# Designing a minibinder against an MmcQ/YjbR family protein

A phenylalanine projects from a helix of this target, an MmcQ/YjbR family DNA-binding protein from Proteiniclasticum sp. QWL-01. Leucines and other hydrophobic residues lie nearby, bordered by charged and polar side chains. A two-helix minibinder is modelled across this patch. All structures, and all effects on binding described here, come from computation rather than experiment.

Target sequence: MAIHKSDQFSQRIRDVIEADWSVRPDRPWPDQPRYEVFRHQLSGKWFGVMMVIAGDKIGLAGPDPAAILNLKGDPLQISFLLCQPGFRPAWHMNKKHWFTVLLDGTVGIEPIRELIRISHGLTE

Starting binder: VSASMSAMEKLFIAALRARRIALKARKRGGGNGASKKAKKLFLSLAKKYLAFRKKDDDDDDDDDDDDD

Predicted complex (target, then binder):
């Protein structure tokens, strides 16, 4: 279904995180195997949360599953991001310091890499 | 290998990098000149990006009336 293209993009993001930060995701909710947390190895603080949720829960038109990545940011950065296609207010996280990016290709890999770098730095 | 990044995508990334630098400098010593300089750069790049994107979205119409 439509999830296949999103799965490929999500895997590219996991590969980026592993290559650049040596972090593999864990799954702290056994009942939710598609919820993956990226955390600092020493502190355990979260810098990213990857999920698959119903698209209409984040304001997409269809009921199709949507892959998303929640990242930490500062309010000024977030206000700028929310003006762009492919960004939404944080799903199930503090909306002041977290935001959601769609993993459907609307936002390219290189911008997402930089966003992850910011989140990683903010959570050190 | 990805396709070459557009000028818009490069500008977006530059704004993000400026924000990262500002936030990192603030974390180290809050309120120093380097942090404020990088925040100013972020705001400038973000403004350029938003203007660039708005122009790209609007280039398909002829309803732009120039005042003569």
């Amino acid at each position: 279904m439509a999830i296949h293209k999103s799965d490929q993009f999500s895997q590219r993001i996991r590969d980026v995180i592993e290559a650049d930060w040596s972090v593999r995701p864990d799954r702290p909710w056994p009942d939710q195997p598609r919820y993956e947390v990226f955390r600092h190895q020493l502190s355990g603080k979260w810098f990213g949360v990857m999920m698959v949720i119903a698209g209409d829960k984040i304001g997409l038109a269809g009921p199709d599953p949507a892959a998303i990545l929640n990242l930490k940011g500062d309010p000024l950065q977030i206000s700028f991001l929310l003006c762009q296609p492919g960004f939404r207010p944080a799903w199930h996280m503090n909306k002041k310091h977290w935001f959601t990016v769609l993993l459907d290709g609307t936002v390219g890999i290189e911008p997402i890499r930089e966003l992850i770098r910011i989140s990683h730095g903010l959570t050190e | 290998v990805s396709a070459s990044m557009s000028a818009m995508e490069k500008l977006f990334i530059a704004a993000l990098r400026a924000r990262r630098i500002a936030l990192k400098a603030r974390k180290r010593g809050g309120g120093n000149g380097a942090s404020k300089k990088a925040k100013k750069l972020f705001l400038s790049l973000a403004k350029k990006y938003l203007a660039f994107r708005k122009k790209d979205d609007d280039d398909d119409d002829d309803d732009d009336d120039d005042d003569d």

Residues numbered up to 68 are the binder's, and all higher numbers, including that phenylalanine, F80, are the target's. Each round edits the best design so far, called the reference, and is compared with it.

## The L76 side and the face of helix 1

Round 1. In binder helix 2, K39 lies against the target's L76 and A46 against F80. What does K39Y/A46M do?

Prediction: The variant ranks far worse, and the model cannot place it reliably. Both replacements are bulkier and may crowd the target helix, though their effects cannot be separated.

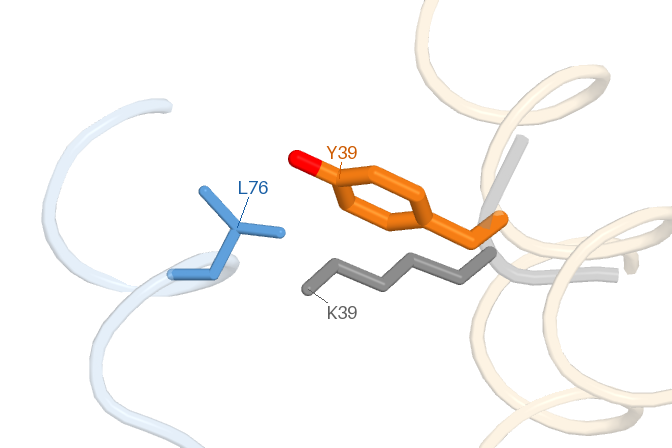
K39Y beside the target's L76, with the old side chain gray, the new one orange and target residues blue. Only one of the repeated predictions is pictured each time, with dashes for its possible hydrogen bonds; the text goes by what most predictions agree on, which may be fewer bonds.

Round 2. Along helix 1, I13 touches E110 and P111, L16 touches E114 and L115, R17 pairs with E114, and K27 hydrogen-bonds to the backbone of G121 and E124. How does I13F/L16F/R17Y/K27H fare?

Prediction: Computed binding goes down sharply, leaving no dependable pose. Three neighboring aromatic rings may be too much for this face, and tyrosine cannot replace arginine's salt bridge.

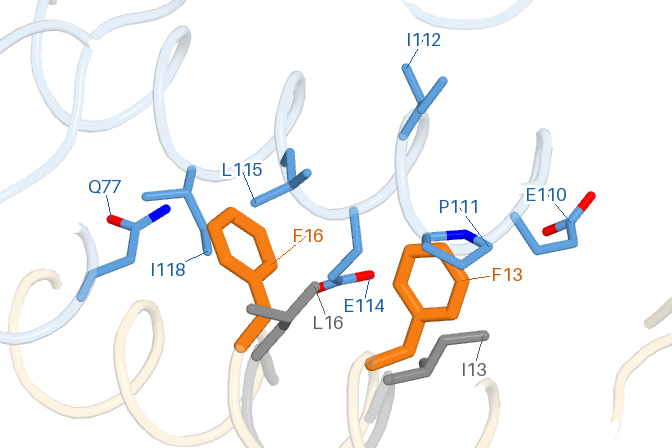
L16F and I13F, overlaid on the reference pose, near E110, P111, E114 and L115.

Round 3. R19 in helix 1 forms a salt bridge with D74 and leans on L76, while L50 in helix 2 touches F80. What follows from R19M/L50T?

Prediction: The pair is expected to help, and this design becomes the reference. M19 fits among D74, L76, Q77 and I118, whereas T50 only grazes F80 and Q84. L16 now reaches I118, K27 pairs with E124, and K39 leaves L76 to pair with D74. Flexible, nonpolar methionine plausibly suits this partly hydrophobic spot, with K39 taking over the salt bridge, but neither edit is tested alone.

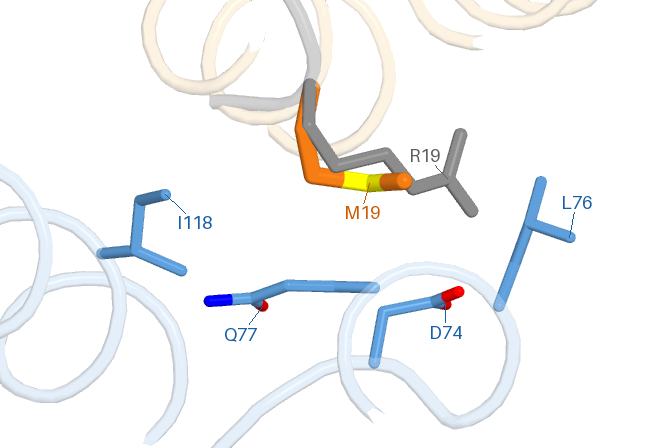
R19M among D74, L76, Q77 and I118.

## The core between the helices

Round 4. In helix 2, F42 spans L76, Q77 and F80, and A46 sits against F80. What is the effect of F42I/A46I?

Prediction: It is predicted to be strongly deleterious. I42 retains only L76, and I46 still meets F80. M19 shifts toward F80 and away from D74 and L76, and L16 loses I118. Isoleucine probably cannot cover the surface that the flat ring did.

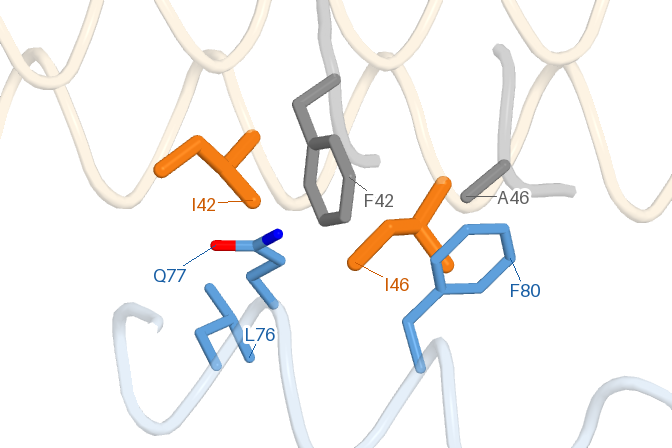
F42I and A46I with L76, Q77 and F80.

Round 5. L16 touches E114, L115 and I118, and L23 touches D74 and L122. On the other helix, F42 covers L76, Q77 and F80, and Y49 meets F80 and Q84. Where does L16Y/L23Q/F42V/Y49F rank?

Prediction: Far below the reference, with its position on the target uncertain. Polar groups enter at 16 and 23 while 42 shrinks, any of which could disturb hydrophobic packing.

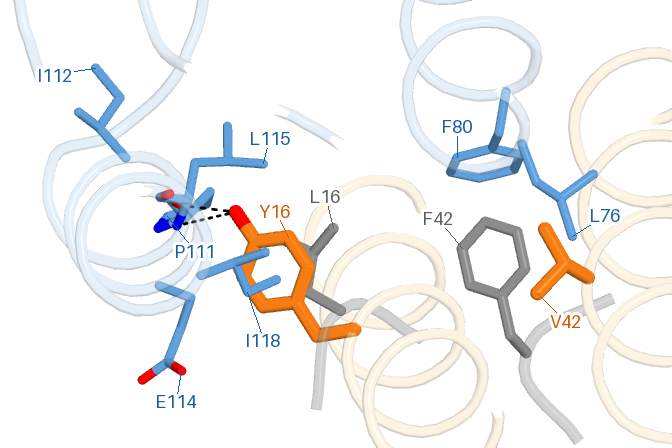
L16Y and F42V near L76, F80, L115 and I118.

Round 6. L16 rests on E114, L115 and I118, R17 pairs with E114, M19 lies between D74 and I118, and Y49 contacts F80 and Q84. What happens with L16I/R17F/M19D/Y49L?

Prediction: Computed binding falls steeply, and no trustworthy complex emerges. D19 would put a negative charge near D74, and F17 cannot form a salt bridge. Both are plausible causes.

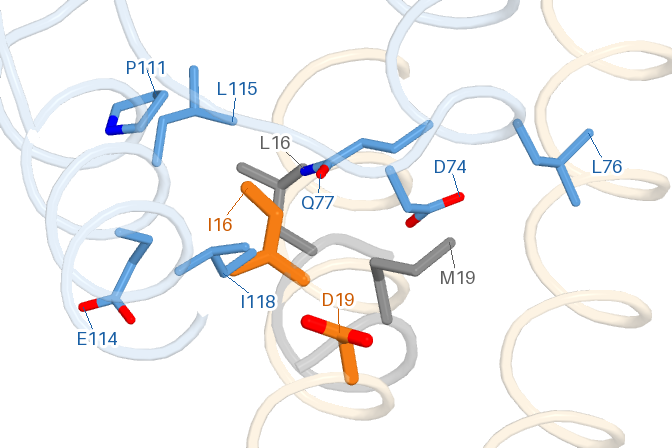
L16I and M19D near D74, L76, E114 and I118.

## Position 19 and the Q84 edge

Round 7. K10 in helix 1 has no steady target contact, while M19 touches D74, L76, Q77 and I118. What does K10R/M19F do?

Prediction: The variant ranks much worse. R10 stays clear of the target, and F19 keeps D74, L76 and Q77 but misses I118. L16 also loses I118, F42 loses Q77, and the K39–D74 bridge breaks. A rigid ring may fit less well than methionine's pliable chain.

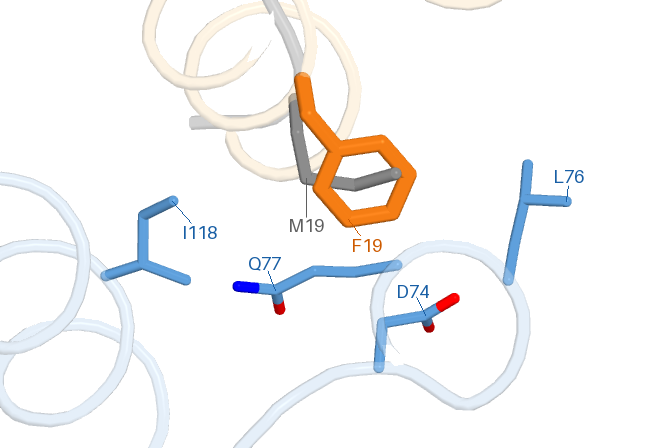
M19F with D74, L76, Q77 and I118.

Round 8. M19 occupies the space between L76 and I118, and Y49 lies against F80 and Q84. How does M19A/Y49W compare?

Prediction: These edits are expected to hurt badly, and the binder cannot be docked with confidence. Alanine would leave a gap at 19, while tryptophan may be too large at 49.

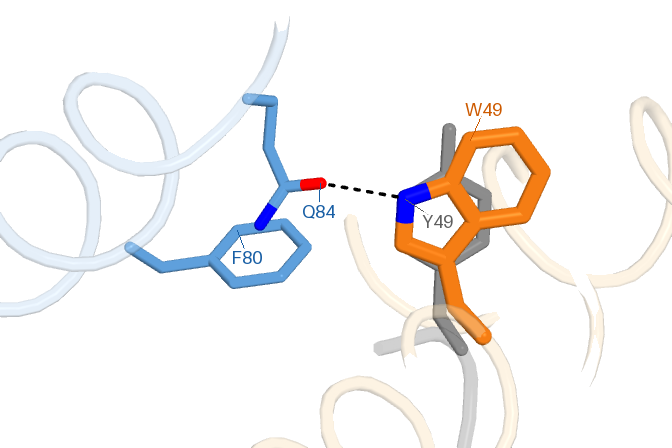
Y49W beside F80 and Q84.

Round 9. M19 contacts D74, L76, Q77 and I118, and D68, at the tip of the binder's acidic tail, has no lasting partner. What comes of M19F/D68N?

Prediction: The design ranks far worse. N68 makes no steady contact, and F19 again misses I118. K39 moves from D74 to L76, and the other losses of round 7 recur. Two similar results with different non-contacting companions point to M19F as the cause.

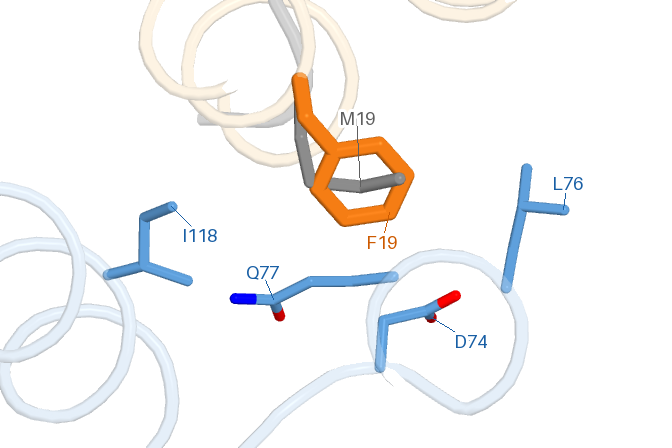
M19F amid D74, L76, Q77 and I118.

Round 10. R26 in helix 1 has no steady partner, K27 pairs with E124, and Y49 touches F80 and Q84. R53 in helix 2 hydrogen-bonds to Q84 and the C83 backbone and rests on P85. What about R26N/K27N/Y49T/R53Q?

Prediction: The set is predicted to be highly deleterious. N26, N27 and Q53 do not engage the target, and T49 keeps only F80. A15 gains F80 and K39 trades D74 for L76, while M5 loses E110 and L16 loses I118. The shorter side chains probably release polar anchors at both ends of the site.

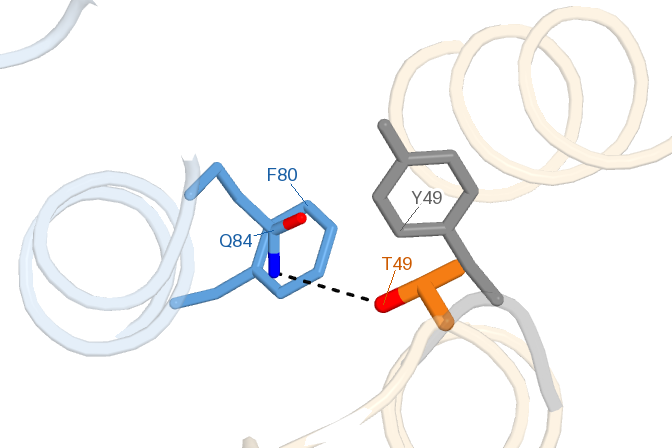
Y49T next to F80 and Q84.

## The end of helix 1 and its neighbors

Round 11. R20 pairs with E114 and lies along I118 and the like-charged R117. L23 touches D74 and L122. What is the result of R20K/L23R?

Prediction: Computed binding drops a long way. K20 merely brushes R117, and R23 keeps L122 but not D74. The K39–D74 bridge disappears, though L16 gains a backbone hydrogen bond to Q77. Positive charge alone seems insufficient at 20, and may be unwelcome at 23.

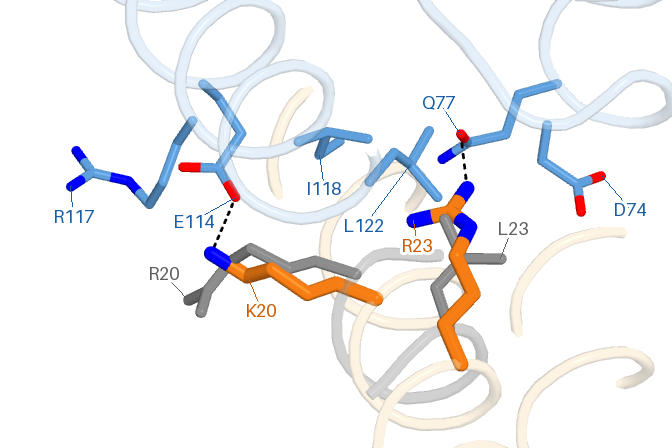
L23R and R20K near D74, E114, R117, I118 and L122.

Round 12. R20 meets E114, R117 and I118, R26 has no steady contact, K27 pairs with E124, and A46 faces F80. How does R20Y/R26E/K27R/A46W rank?

Prediction: Much worse than the reference. Y20 touches I118 and G121 without a salt bridge, E26 stays free, and R27 switches to the G121 and L122 backbone. W46 reaches F80 and Q84, L43 gains F80, and Y49 hydrogen-bonds to Q84. However, F12 in helix 1 loses F80, and F42 and L43 lose L76, suggesting that the new bulk displaces the core.

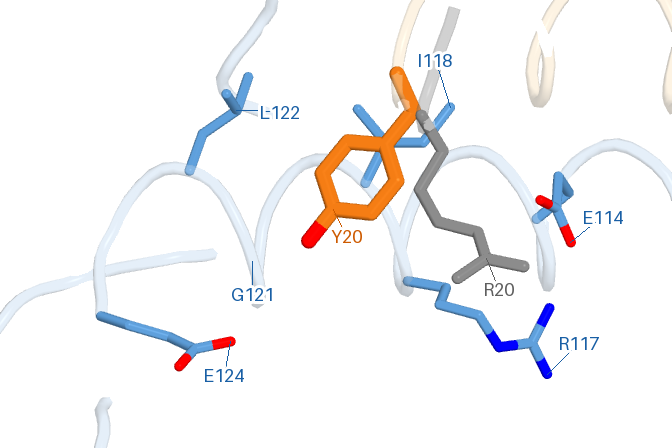
R20Y near E114, R117, I118 and G121.

Round 13. L23 sits against D74 and L122, and Y49 against F80 and Q84. What does L23F/Y49Q bring?

Prediction: A large loss in computed binding, with no reliable placement. Phenylalanine may overfill position 23, and glutamine offers F80 no aromatic partner.

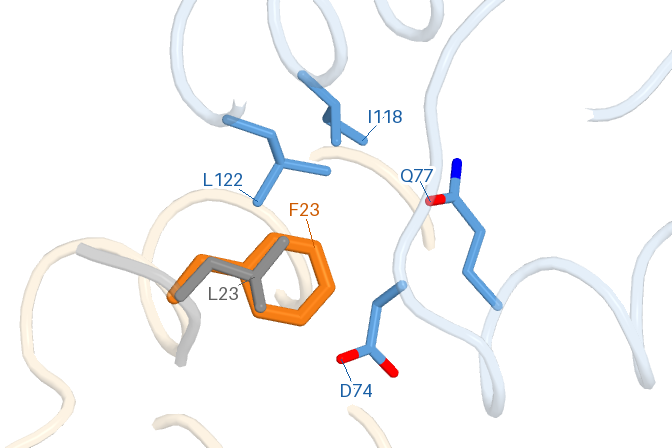
L23F with D74, Q77, I118 and L122.

Round 14. L16 contacts E114, L115 and I118, R26 is unpaired, L43 in helix 2 touches L76, and R53 holds the C83–P85 stretch. What happens with L16P/R26Q/L43H/R53H?

Prediction: The combination is expected to hurt severely, and the binding mode is unresolved. Proline lacks the backbone hydrogen-bond donor that a helix needs, so P16 is a likely culprit, although the histidines also replace contacting residues.

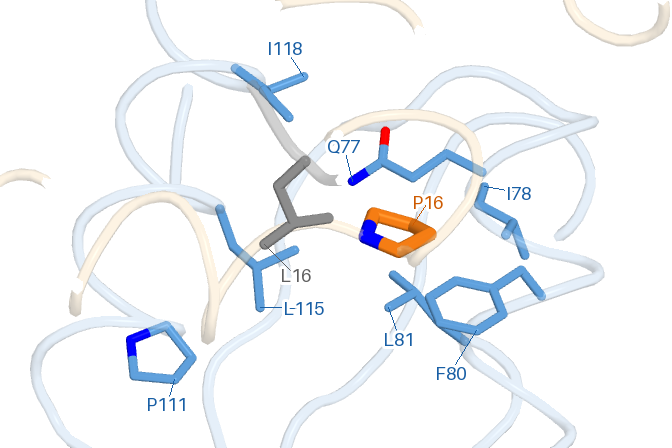
L16P, overlaid on the reference pose, near F80, L81, L115 and I118.

## F80 and the periphery

Round 15. M5, early in helix 1, touches E110, and A46 touches F80. What is the effect of M5N/A46F?

Prediction: The variant ranks far worse. N5 loses hold of the target. F46 contacts F80 and Q84, and L43 gains F80, but both F12 and Y49 lose it. As in round 12, a large ring at 46 appears to push aside F80's existing partners.

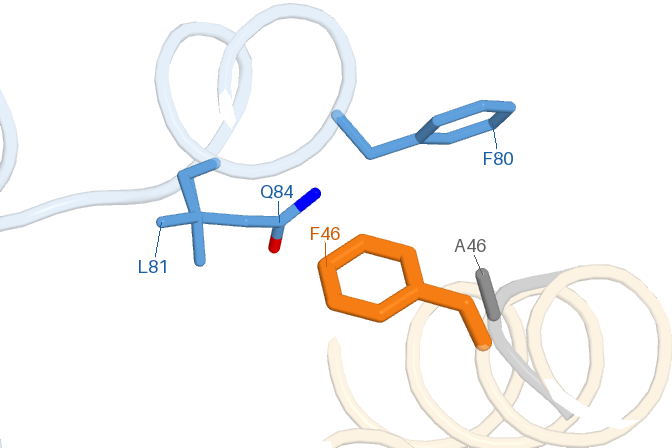
A46F beside F80, L81 and Q84.

Round 16. I13 lies on E110 and P111, R17 pairs with E114, L23 meets D74 and L122, and A46 meets F80. How does I13R/R17H/L23F/A46V fare?

Prediction: It is predicted to be strongly deleterious, and yields no convincing pose. The edits add charge against P111, give up a salt-bridging arginine and enlarge 23 and 46, so no single cause stands out.

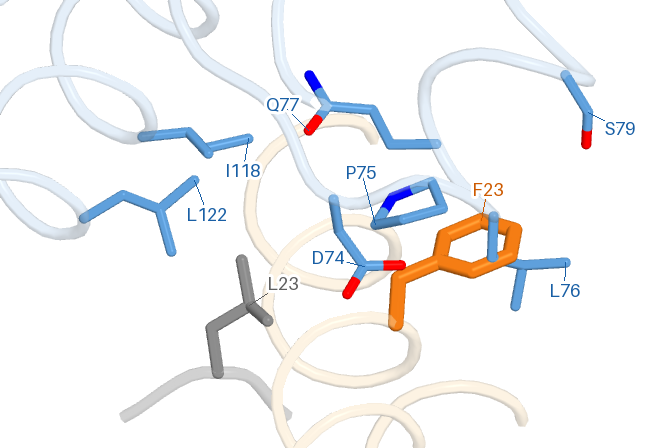
L23F, overlaid on the reference pose, near D74, L76, I118 and L122.

Round 17. L16 touches E114, L115 and I118, and L43 touches L76. What follows from L16F/L43T?

Prediction: Computed binding goes down, though less steeply than in the earlier losses. F16 leaves E114 and spreads over Q77, F80, L81, L115 and I118, while T43 only skims L76. F12 gains L115 but loses F80. The wider reach of F16 may come at F12's expense, or the weaker cover on L76 may be responsible.

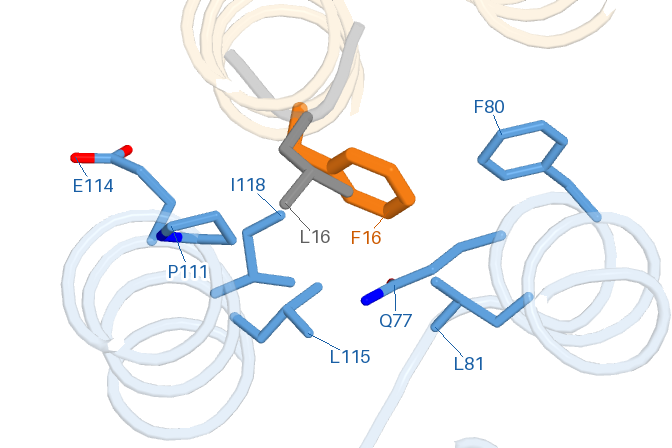
L16F among Q77, F80, L81, L115 and I118.

Round 18. A7 and A22 in helix 1, G30 in the connecting loop and S44 in helix 2 all lack steady target contacts. What does A7R/A22H/G30D/S44A do?

Prediction: The design ranks better and becomes the reference. None of the new residues engages the target steadily. K39 moves from D74 back to L76, and F42 loses Q77. These contacts do not explain the gain, which might arise within the binder itself.

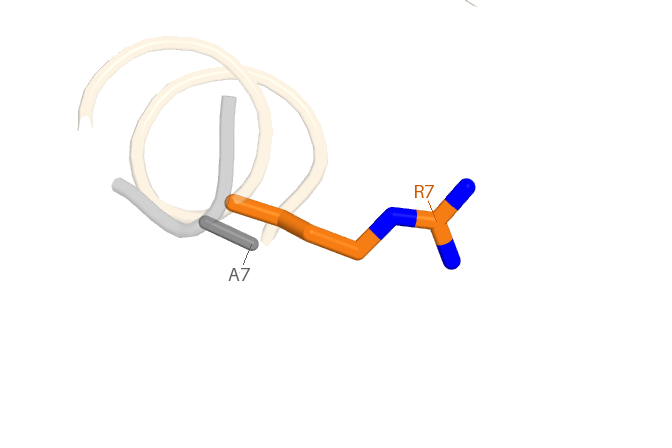
A7R, with no target residue close enough to be drawn.

## The whole interface

The best design overall comes from round 18 and carries A7R/R19M/A22H/G30D/S44A/L50T. It ranks far better than the start, and its interface is predicted with confidence.

Final binder: VSASMSRMEKLFIAALRAMRIHLKARKRGDGNGASKKAKKLFLALAKKYTAFRKKDDDDDDDDDDDDD

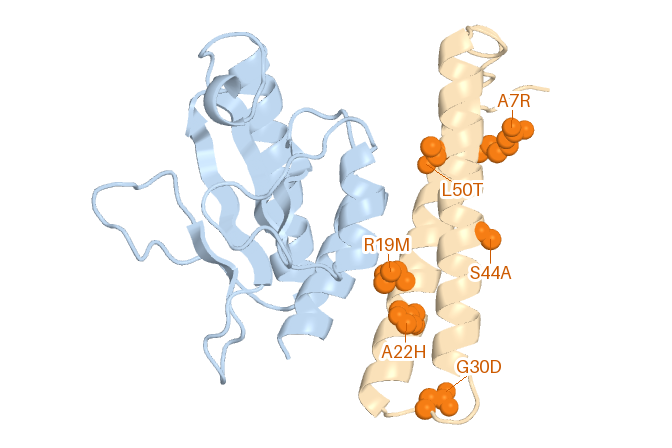
The final complex, with the target pale blue, the binder pale orange and side chains that differ from the start shown as orange spheres.

## What this target wants

The predictions favor a closely fitted hydrophobic core around the target's F80, with aromatic binder residues at 12, 42 and 49 and a small alanine at 46. Medium-sized aliphatic side chains suit 13, 16, 23 and 43, covering P111, L115, L122 and L76. At 19 they favor flexible methionine, which reaches from L76 to I118.

Long basic side chains are favored at the rim. In the final model, R17 pairs with E114, R26 with D74 and K27 with E124. R20 lies along R117 and I118, K39 rests on L76, and R53 hydrogen-bonds to the C83 backbone and to Q84, which T50 also engages.

The predictions argue against phenylalanine at 19, extra bulk at 46, shrinking 42, proline within helix 1, and giving up the basic rim residues. The case at 19 is the clearest, since the others rest on edits made together with changes to other contacting residues.